The target was DNA gyrase from Eubacteriales.

Target sequence: MSITEETRREGHAAVDKAKRQAMILGCLHGRQMTARQIAYELGFSDLNAVKPRLTELRKAGRVKAVGKQKDPLTGVSVAVYEVVERCWKTVT

Starting antibody Fv: VH: QITLKESGPTLVKPTQTLTLTCTVSGFSVEFRQVHWIRQPPGKALEWLGVIYGTGIKKYNAAFMSRLTITKDNSKNQVVLTMNNMDPVDTATYYCARPDLSGPGFKYWGQGTLVTVSS VL: DIQMTQSPSSLSASVGDRVTITCKASQDISKYLAWYQQKPGKAPKLLIYDASSRATGVPDRFSGSGYGTDFTFTISSLQPEDIATYFCQQGYGGSDTFGQGTKLEIK

Folding the sequences together gives this model.
Amino acid sequence: MSITEETRREGHAAVDKAKRQAMILGCLHGRQMTARQIAYELGFSDLNAVKPRLTELRKAGRVKAVGKQKDPLTGVSVAVYEVVERCWKTVT
Amino acid sequence: QITLKESGPTLVKPTQTLTLTCTVSGFSVEFRQVHWIRQPPGKALEWLGVIYGTGIKKYNAAFMSRLTITKDNSKNQVVLTMNNMDPVDTATYYCARPDLSGPGFKYWGQGTLVTVSS
Amino acid sequence: DIQMTQSPSSLSASVGDRVTITCKASQDISKYLAWYQQKPGKAPKLLIYDASSRATGVPDRFSGSGYGTDFTFTISSLQPEDIATYFCQQGYGGSDTFGQGTKLEIK
Repeated sequence: MSITEETRREGHAAVDKAKRQAMILGCLHGRQMTARQIAYELGFSDLNAVKPRLTELRKAGRVKAVGKQKDPLTGVSVAVYEVVERCWKTVT
Repeated sequence: QITLKESGPTLVKPTQTLTLTCTVSGFSVEFRQVHWIRQPPGKALEWLGVIYGTGIKKYNAAFMSRLTITKDNSKNQVVLTMNNMDPVDTATYYCARPDLSGPGFKYWGQGTLVTVSS
Repeated sequence: DIQMTQSPSSLSASVGDRVTITCKASQDISKYLAWYQQKPGKAPKLLIYDASSRATGVPDRFSGSGYGTDFTFTISSLQPEDIATYFCQQGYGGSDTFGQGTKLEIK
């Protein structure tokens, strides 16, 4: 894999991450969801498609954790997220 | 309330293309997945495919050569297109959606029977 | 493709009986299995998801268990309105498959 191909892939990954953040926010609109529920709804097989994006959105103040529920696959308590409502209204 | 409703022709001739529309309310296809499932008379359900809110699509391998699923976010509609229809494709066609809490189709349309015959 | 082998294909039982139906997956599907009831001329009704979780509004006489490849659906006390065909469905990965169904009749 050439350095040029690697740089092109990194550019596409950044755009893909931004689009994924937008879809996660839309998916959470009016709803509360775990990372696994978001991944399932959006068609991602790997939680790594969602969890880093949720961390970024949480640090940016766009989503917040509002509770926990048991993950049916692992049995572990995992965070439940929702959108911070005021942020998306002010972006227009 | 969440509803899904299938619409389109009920009679199709062999070799023709079937187009069915699933019109939904109570949720947005922009962010929610919708599946197509059919049931030949007296037989088991057959999963055809899914379109996700992202636009990602997955098809049953048995049908993928002649199956297309698209959506129109502004109309809140999902469209099934199936080419080269044959009498064995006679079935009730459903659109359906899982609950956000896990797999399994919580919400179903009433279904539409499509008959393929000369 | 993940094959779902459902048994029995038909079953006759009396009101009040305990009814058990099984599904076997051709590979490990974790807990991603659902059970449906379908009456003639109607769309399927989801009863159980994630192998053992009861859908909202479903009576507690309906239950499910299992993990991996072997799954069981139980009606603890059969009622007359439970006459229907019952299907399992795997939701693992991106290609769902259904069992062939069990037709349940009352003696």

All structures here were computed rather than measured, so every effect on binding should be read as a prediction.

The first variant changed heavy Tyr52 to Ile (numbering runs sequentially along each chain). In CDR-H2, the tyrosine had rested against target Leu42 and Gly43, where a helix gives way to a loop. With the starting design as reference, predicted affinity decreased sharply. No reliable pose emerged, but a short, branched side chain probably could not replace a flat ring lying over the exposed backbone at a glycine. The starting design remained the incumbent.

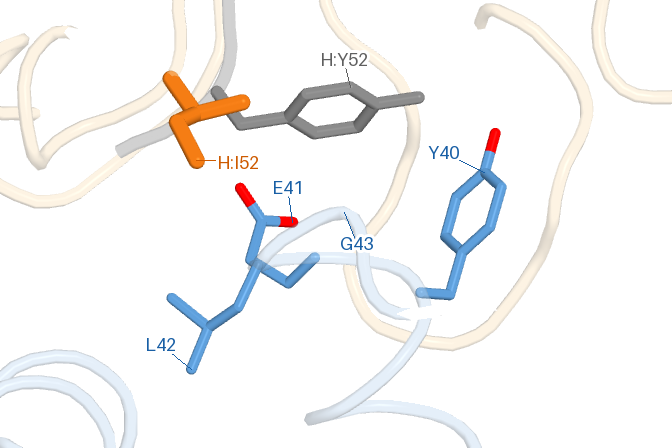
Heavy Tyr52 (gray) to Ile (orange), overlaid on the earlier pose, with target Tyr40, Glu41, Leu42 and Gly43 in blue. In every panel, a dashed line is a polar contact in that particular model; the description keeps to bonds found in a majority of the models.

Next came heavy Thr54 to Asn, in the same loop. The threonine had touched target Met23 and Leu42 and hydrogen-bonded to the Leu42 backbone. Against the incumbent, this variant lost heavily on predicted affinity, and it could not be placed with confidence. Asparagine can also donate a hydrogen bond, but its different reach and lack of a methyl group may have suited this partly nonpolar spot poorly.

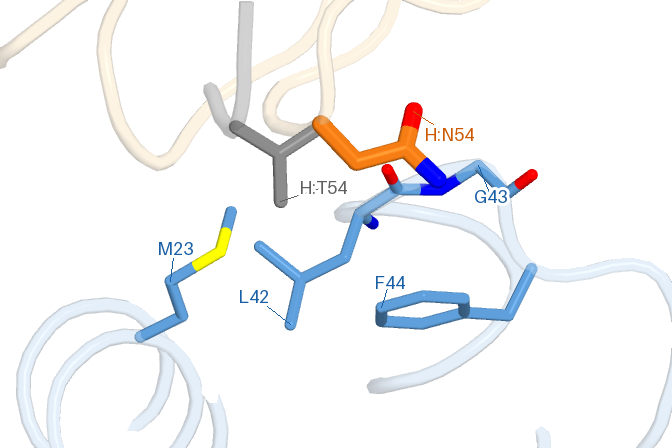
Heavy Thr54 to Asn, beside target Met23, Leu42, Gly43 and Phe44.

Heavy Tyr52 to Val was then paired with heavy Thr54 to Val, altering two residues that between them covered target Met23, Leu42 and Gly43. Modeling suggested that the binder lost much of its affinity. The pose was again uncertain. Valine keeps threonine's shape without its hydroxyl and is far smaller than tyrosine, so either mutation could have been responsible.

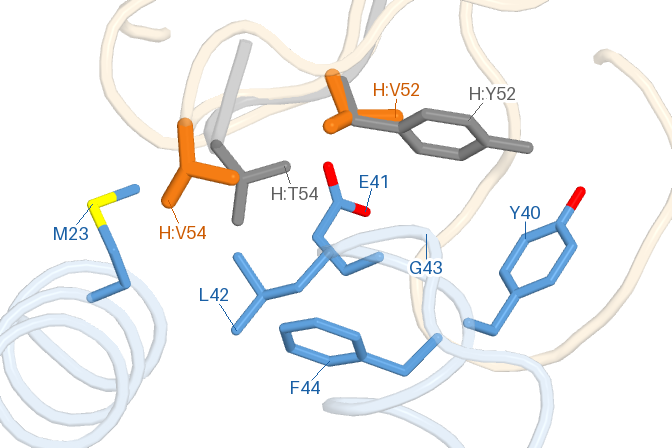
Heavy Tyr52 to Val and Thr54 to Val, overlaid on the earlier pose, with target Met23 and Tyr40 through Phe44.

In CDR-H1, heavy Phe31 to Ser was combined with heavy Gln33 to His. The phenylalanine had lain against target Met23 and Gly26, while the glutamine contacted target Tyr40, hydrogen-bonded to that residue's backbone, and used its own backbone to bond with target Glu41. Computed affinity fell far below the incumbent's. There was no dependable pose to inspect; removing a nonpolar ring and changing the hydrogen-bond geometry were both plausible costs.

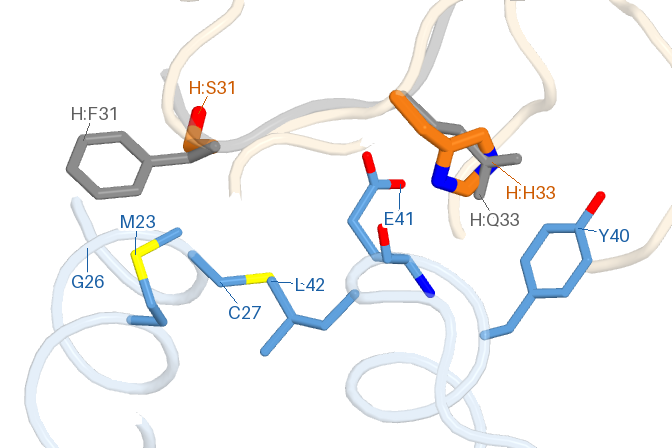
Heavy Phe31 to Ser and Gln33 to His, overlaid on the earlier pose, near target Met23, Gly26, Tyr40 and Glu41.

Heavy Tyr52 to Asn put a small amide in place of the ring over target Leu42 and Gly43. This variant lost to the incumbent on predicted affinity by a wide margin and had no well-defined pose. With polar and aliphatic replacements faring alike, the likeliest reading was that the site favored tyrosine's broad aromatic surface.

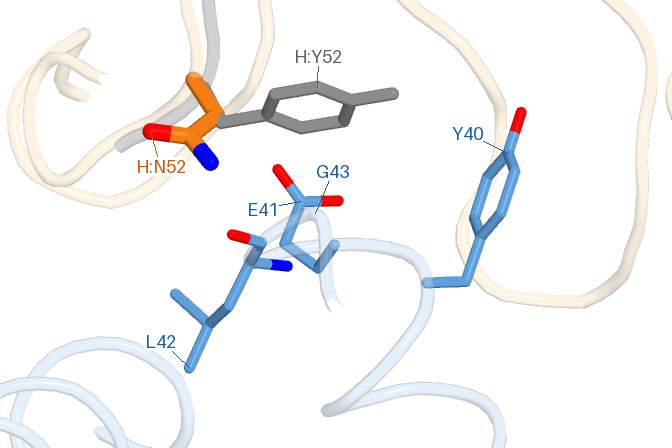
Heavy Tyr52 to Asn, overlaid on the earlier pose, with target Tyr40 through Gly43.

Heavy Thr54 to Trp introduced an indole where threonine had met target Met23 and Leu42. Modeling suggested that the binder lost affinity, though the drop was less severe than the preceding ones. Its contacts could not be assigned reliably. Added bulk and the missing hydroxyl might each have disturbed the close approach to the target backbone.

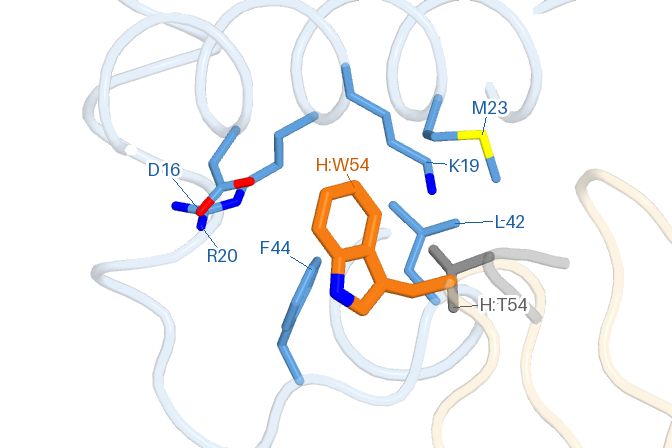
Heavy Thr54 to Trp, with target Lys19, Arg20, Met23, Leu42 and Phe44.

In CDR-H3, heavy Leu100 to Phe came together with heavy Ser101 to Pro. The leucine had sat against target Arg31 and Met33, and the serine only grazed target Gln37. Predicted affinity increased greatly, and this variant became the incumbent. Heavy Phe100 contacted target Arg31 and Gln37, while heavy Pro101 still just brushed the latter. Elsewhere, light Tyr32 gained contact with target Pro72 and Leu73, light Tyr67 hydrogen-bonded to the target Pro72 backbone, and heavy Arg32 left target Glu41. An aromatic ring is a good partner for arginine, and proline may have stiffened the loop, but their contributions could not be separated.

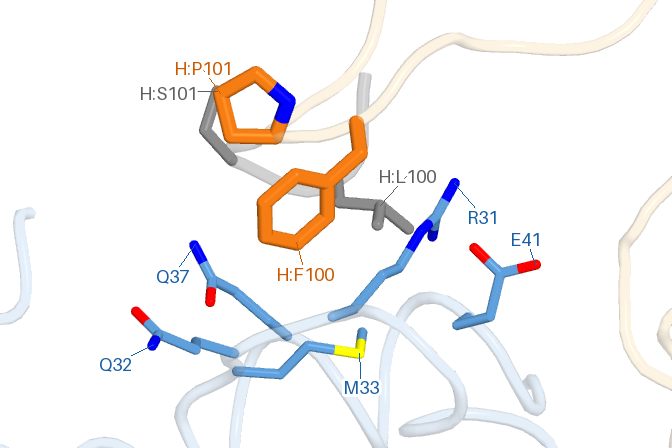
Heavy Leu100 to Phe and Ser101 to Pro, with target Arg31, Met33, Gln37 and Glu41.

On that background, heavy Ile56 to Leu in CDR-H2 was paired with light Tyr92 to Trp in CDR-L3. The isoleucine had leaned on target Phe44, and the tyrosine scarcely reached target Leu73. Against the incumbent, the variant lost badly on modeled affinity. The leucine kept the contact with target Phe44 and the tryptophan settled against target Leu73, while light Tyr67 gave up its hydrogen bond. These modest changes did not explain so large a loss.

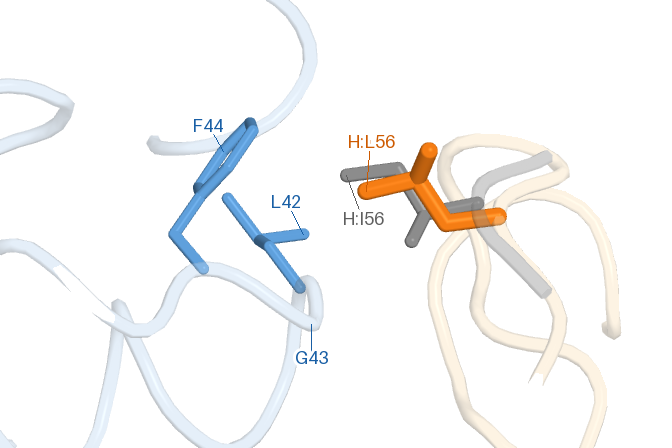
Heavy Ile56 to Leu, beside target Leu42, Gly43 and Phe44.

Heavy Pro103 to Arg altered a CDR-H3 residue that had made only glancing contact with target Tyr40. Modeling suggested that the binder gained affinity, and the mutation was carried forward. The arginine itself had no persistent partner on the target. However, heavy Arg32 traded its hydrogen bond to the target Cys27 backbone for bonds to the backbones of target Gly26 and His29, and heavy Gln33 gained one to the target Glu41 backbone. The light Tyr67 bond was lost. The benefit was presumably indirect, perhaps a change in CDR-H3 shape that let CDR-H1 sit better.

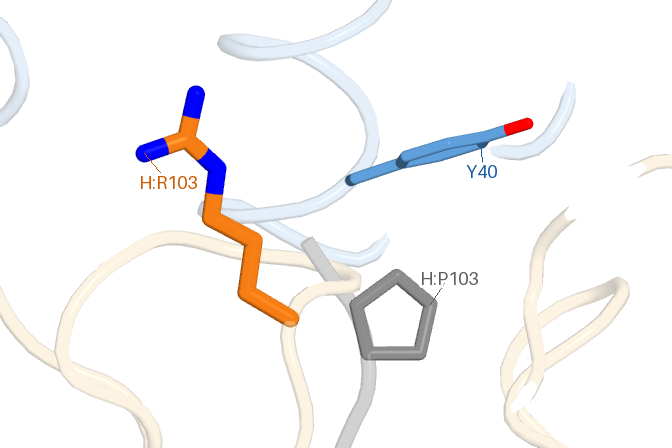
Heavy Pro103 to Arg, with target Tyr40.

Heavy Phe31 to Thr was tried with light Ser30 to Ile in CDR-L1. The ring had covered target Met23 and Gly26, whereas the serine lay at the fringe of target Pro72. Relative to the incumbent, predicted affinity decreased steeply, and no trustworthy pose was found. Both variants lacking heavy Phe31 had now suffered, suggesting that the ring filled the space a glycine leaves on the helix surface, although each carried a second mutation.

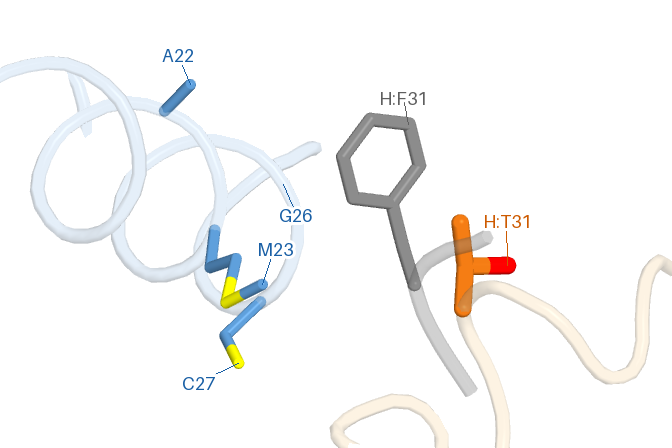
Heavy Phe31 to Thr, with target Ala22, Met23, Gly26 and Cys27.

Heavy Thr54 to Trp was then made in the current incumbent, where the threonine touched target Leu42 and Phe44 and hydrogen-bonded to the Leu42 backbone. The variant lost heavily on computed affinity. The tryptophan spread across target Lys19, Arg20, Met23 and Phe44, and its backbone bonded to that of target Leu42. Meanwhile, heavy Gln33 lost its bond to the target Glu41 backbone, and light Lys31 came away from target Pro72. The wider contact apparently did not make up for a small hydroxyl-bearing side chain.

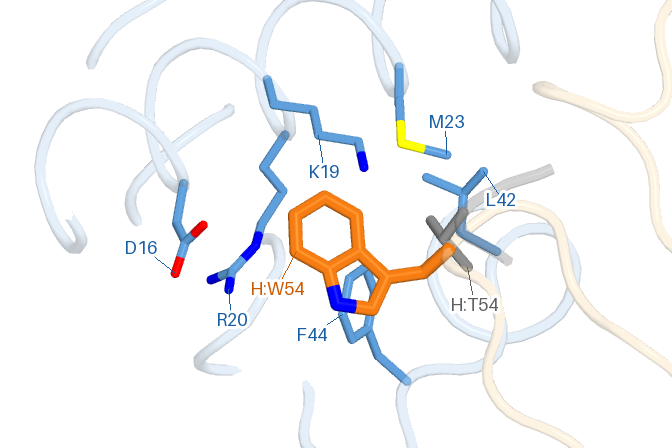
Heavy Thr54 to Trp, among target Lys19, Arg20, Met23, Leu42 and Phe44.

Heavy Tyr52 to His and heavy Ile56 to Pro together changed the side chains covering target Leu42, Gly43 and Phe44. Modeling suggested that the binder lost a great deal of affinity. Histidine retained the tyrosine's partners and also touched target Tyr40, bonding to its backbone, but proline met target Gly43 instead of Phe44. Heavy Arg32 and Thr54 gained hydrogen bonds to the target backbone, while heavy Gln33 lost one. The smaller ring or the reduced cover on target Phe44 may have outweighed the added bonds.

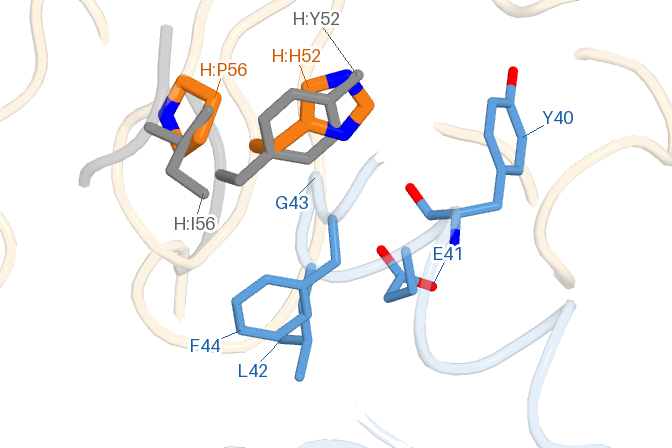
Heavy Tyr52 to His and Ile56 to Pro, with target Tyr40 through Phe44.

Heavy Ile56 to Trp, on its own, enlarged the side chain resting on target Phe44. Expected affinity decreased markedly from the incumbent's. The tryptophan contacted target Gly43 instead, and heavy Arg32 regained its bond to the target Cys27 backbone. Since leucine had kept the original contact in a variant that also did poorly, isoleucine's particular shape may have mattered beyond simple hydrophobic contact.

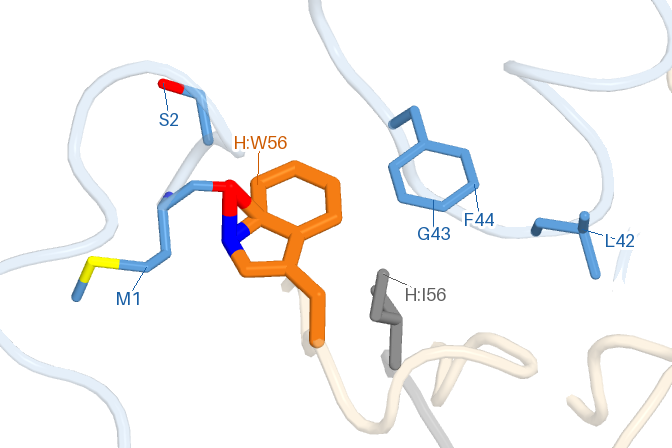
Heavy Ile56 to Trp, near target Leu42, Gly43 and Phe44.

Heavy Tyr52 to Ala with heavy Thr54 to Trp shifted the aromatic bulk along CDR-H2, where the original pair had spanned target Leu42 through Phe44. Against the incumbent, this variant lost substantially on predicted affinity. Alanine reached only target Leu42, and tryptophan again lay across target Lys19, Arg20, Met23 and Phe44, with a backbone bond to Leu42. Heavy Ile56 picked up target Gly43, and light Lys31 lost target Pro72. A ring at the new position seemed no substitute for the original arrangement.

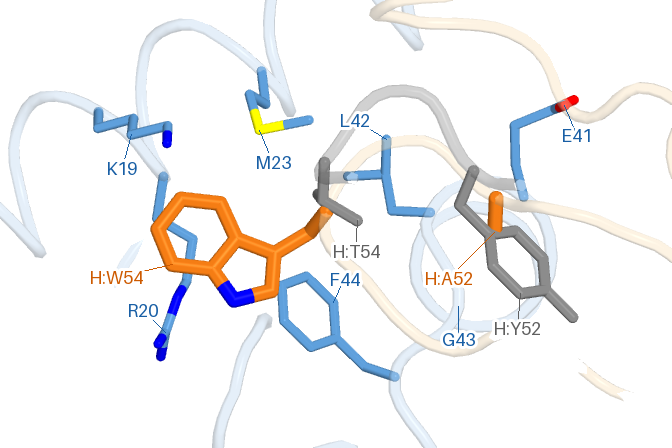
Heavy Tyr52 to Ala and Thr54 to Trp, with target Lys19, Arg20, Met23 and Glu41 through Phe44.

Heavy Gly102 to Asn added a side chain at a CDR-H3 position that had no consistent contact with the target. Modeling suggested that the binder gained affinity, and the variant became the incumbent. The asparagine lay against target Tyr40, and heavy Gln33 exchanged its bond to the target Glu41 backbone for one to that side chain. The gain probably came from covering more of the tyrosine, possibly helped by the rearranged hydrogen bond.

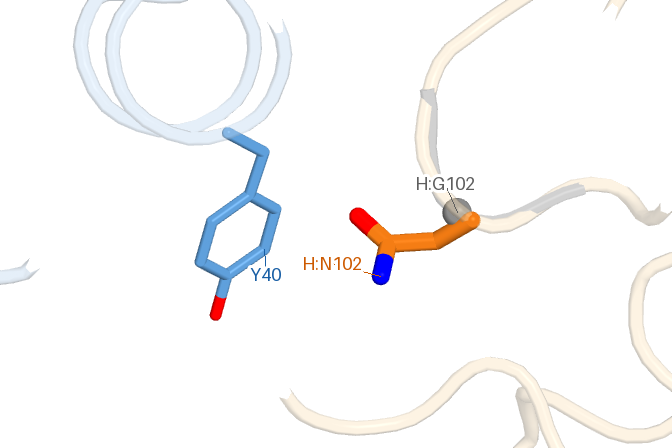
Heavy Gly102 to Asn, beside target Tyr40.

That variant was the best overall, with a confidently modeled interface and far better predicted binding than the start. It carried four mutations, all in heavy CDR-H3: Leu100 to Phe, Ser101 to Pro, Gly102 to Asn and Pro103 to Arg.

Final sequence: VH: QITLKESGPTLVKPTQTLTLTCTVSGFSVEFRQVHWIRQPPGKALEWLGVIYGTGIKKYNAAFMSRLTITKDNSKNQVVLTMNNMDPVDTATYYCARPDFPNRGFKYWGQGTLVTVSS VL: DIQMTQSPSSLSASVGDRVTITCKASQDISKYLAWYQQKPGKAPKLLIYDASSRATGVPDRFSGSGYGTDFTFTISSLQPEDIATYFCQQGYGGSDTFGQGTKLEIK

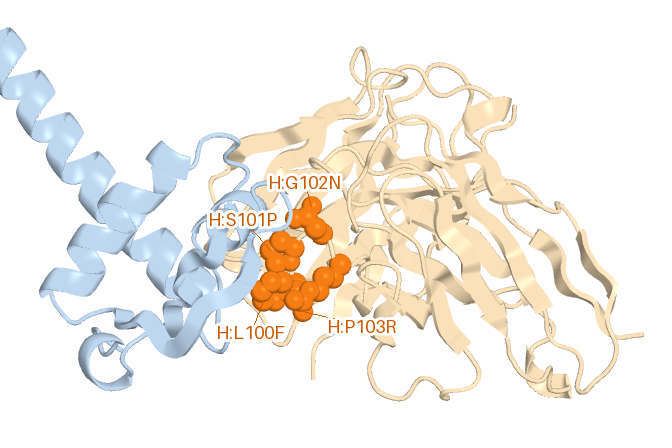
The final complex, with the target pale blue, the binder pale orange and the side chains that differ from the start as orange spheres.

The predictions favored a binder whose heavy chain surrounded target Tyr40 through Phe44. That meant a broad aromatic ring at heavy Tyr52, a small hydroxyl-bearing residue at heavy Thr54 and a branched aliphatic one at heavy Ile56. The best design also kept the nonpolar heavy Phe31 over target Met23 and Gly26, and heavy Arg32 and Gln33 as hydrogen-bond donors, though none of these was tested alone. Light Tyr92 added a contact with target Leu73.

In CDR-H3, the predictions favored the aromatic and rigid pair of heavy Phe100 and Pro101, which in the final model covered target Arg31, Met33, Gln37, Tyr40 and Glu41. They also preferred a small amide at heavy Asn102 against target Tyr40 and, apparently indirectly, heavy Arg103 over proline. They argued against shrinking heavy Tyr52, replacing heavy Thr54 with asparagine, or putting tryptophan at heavy position 54 or 56, even where the larger residue reached more of the target.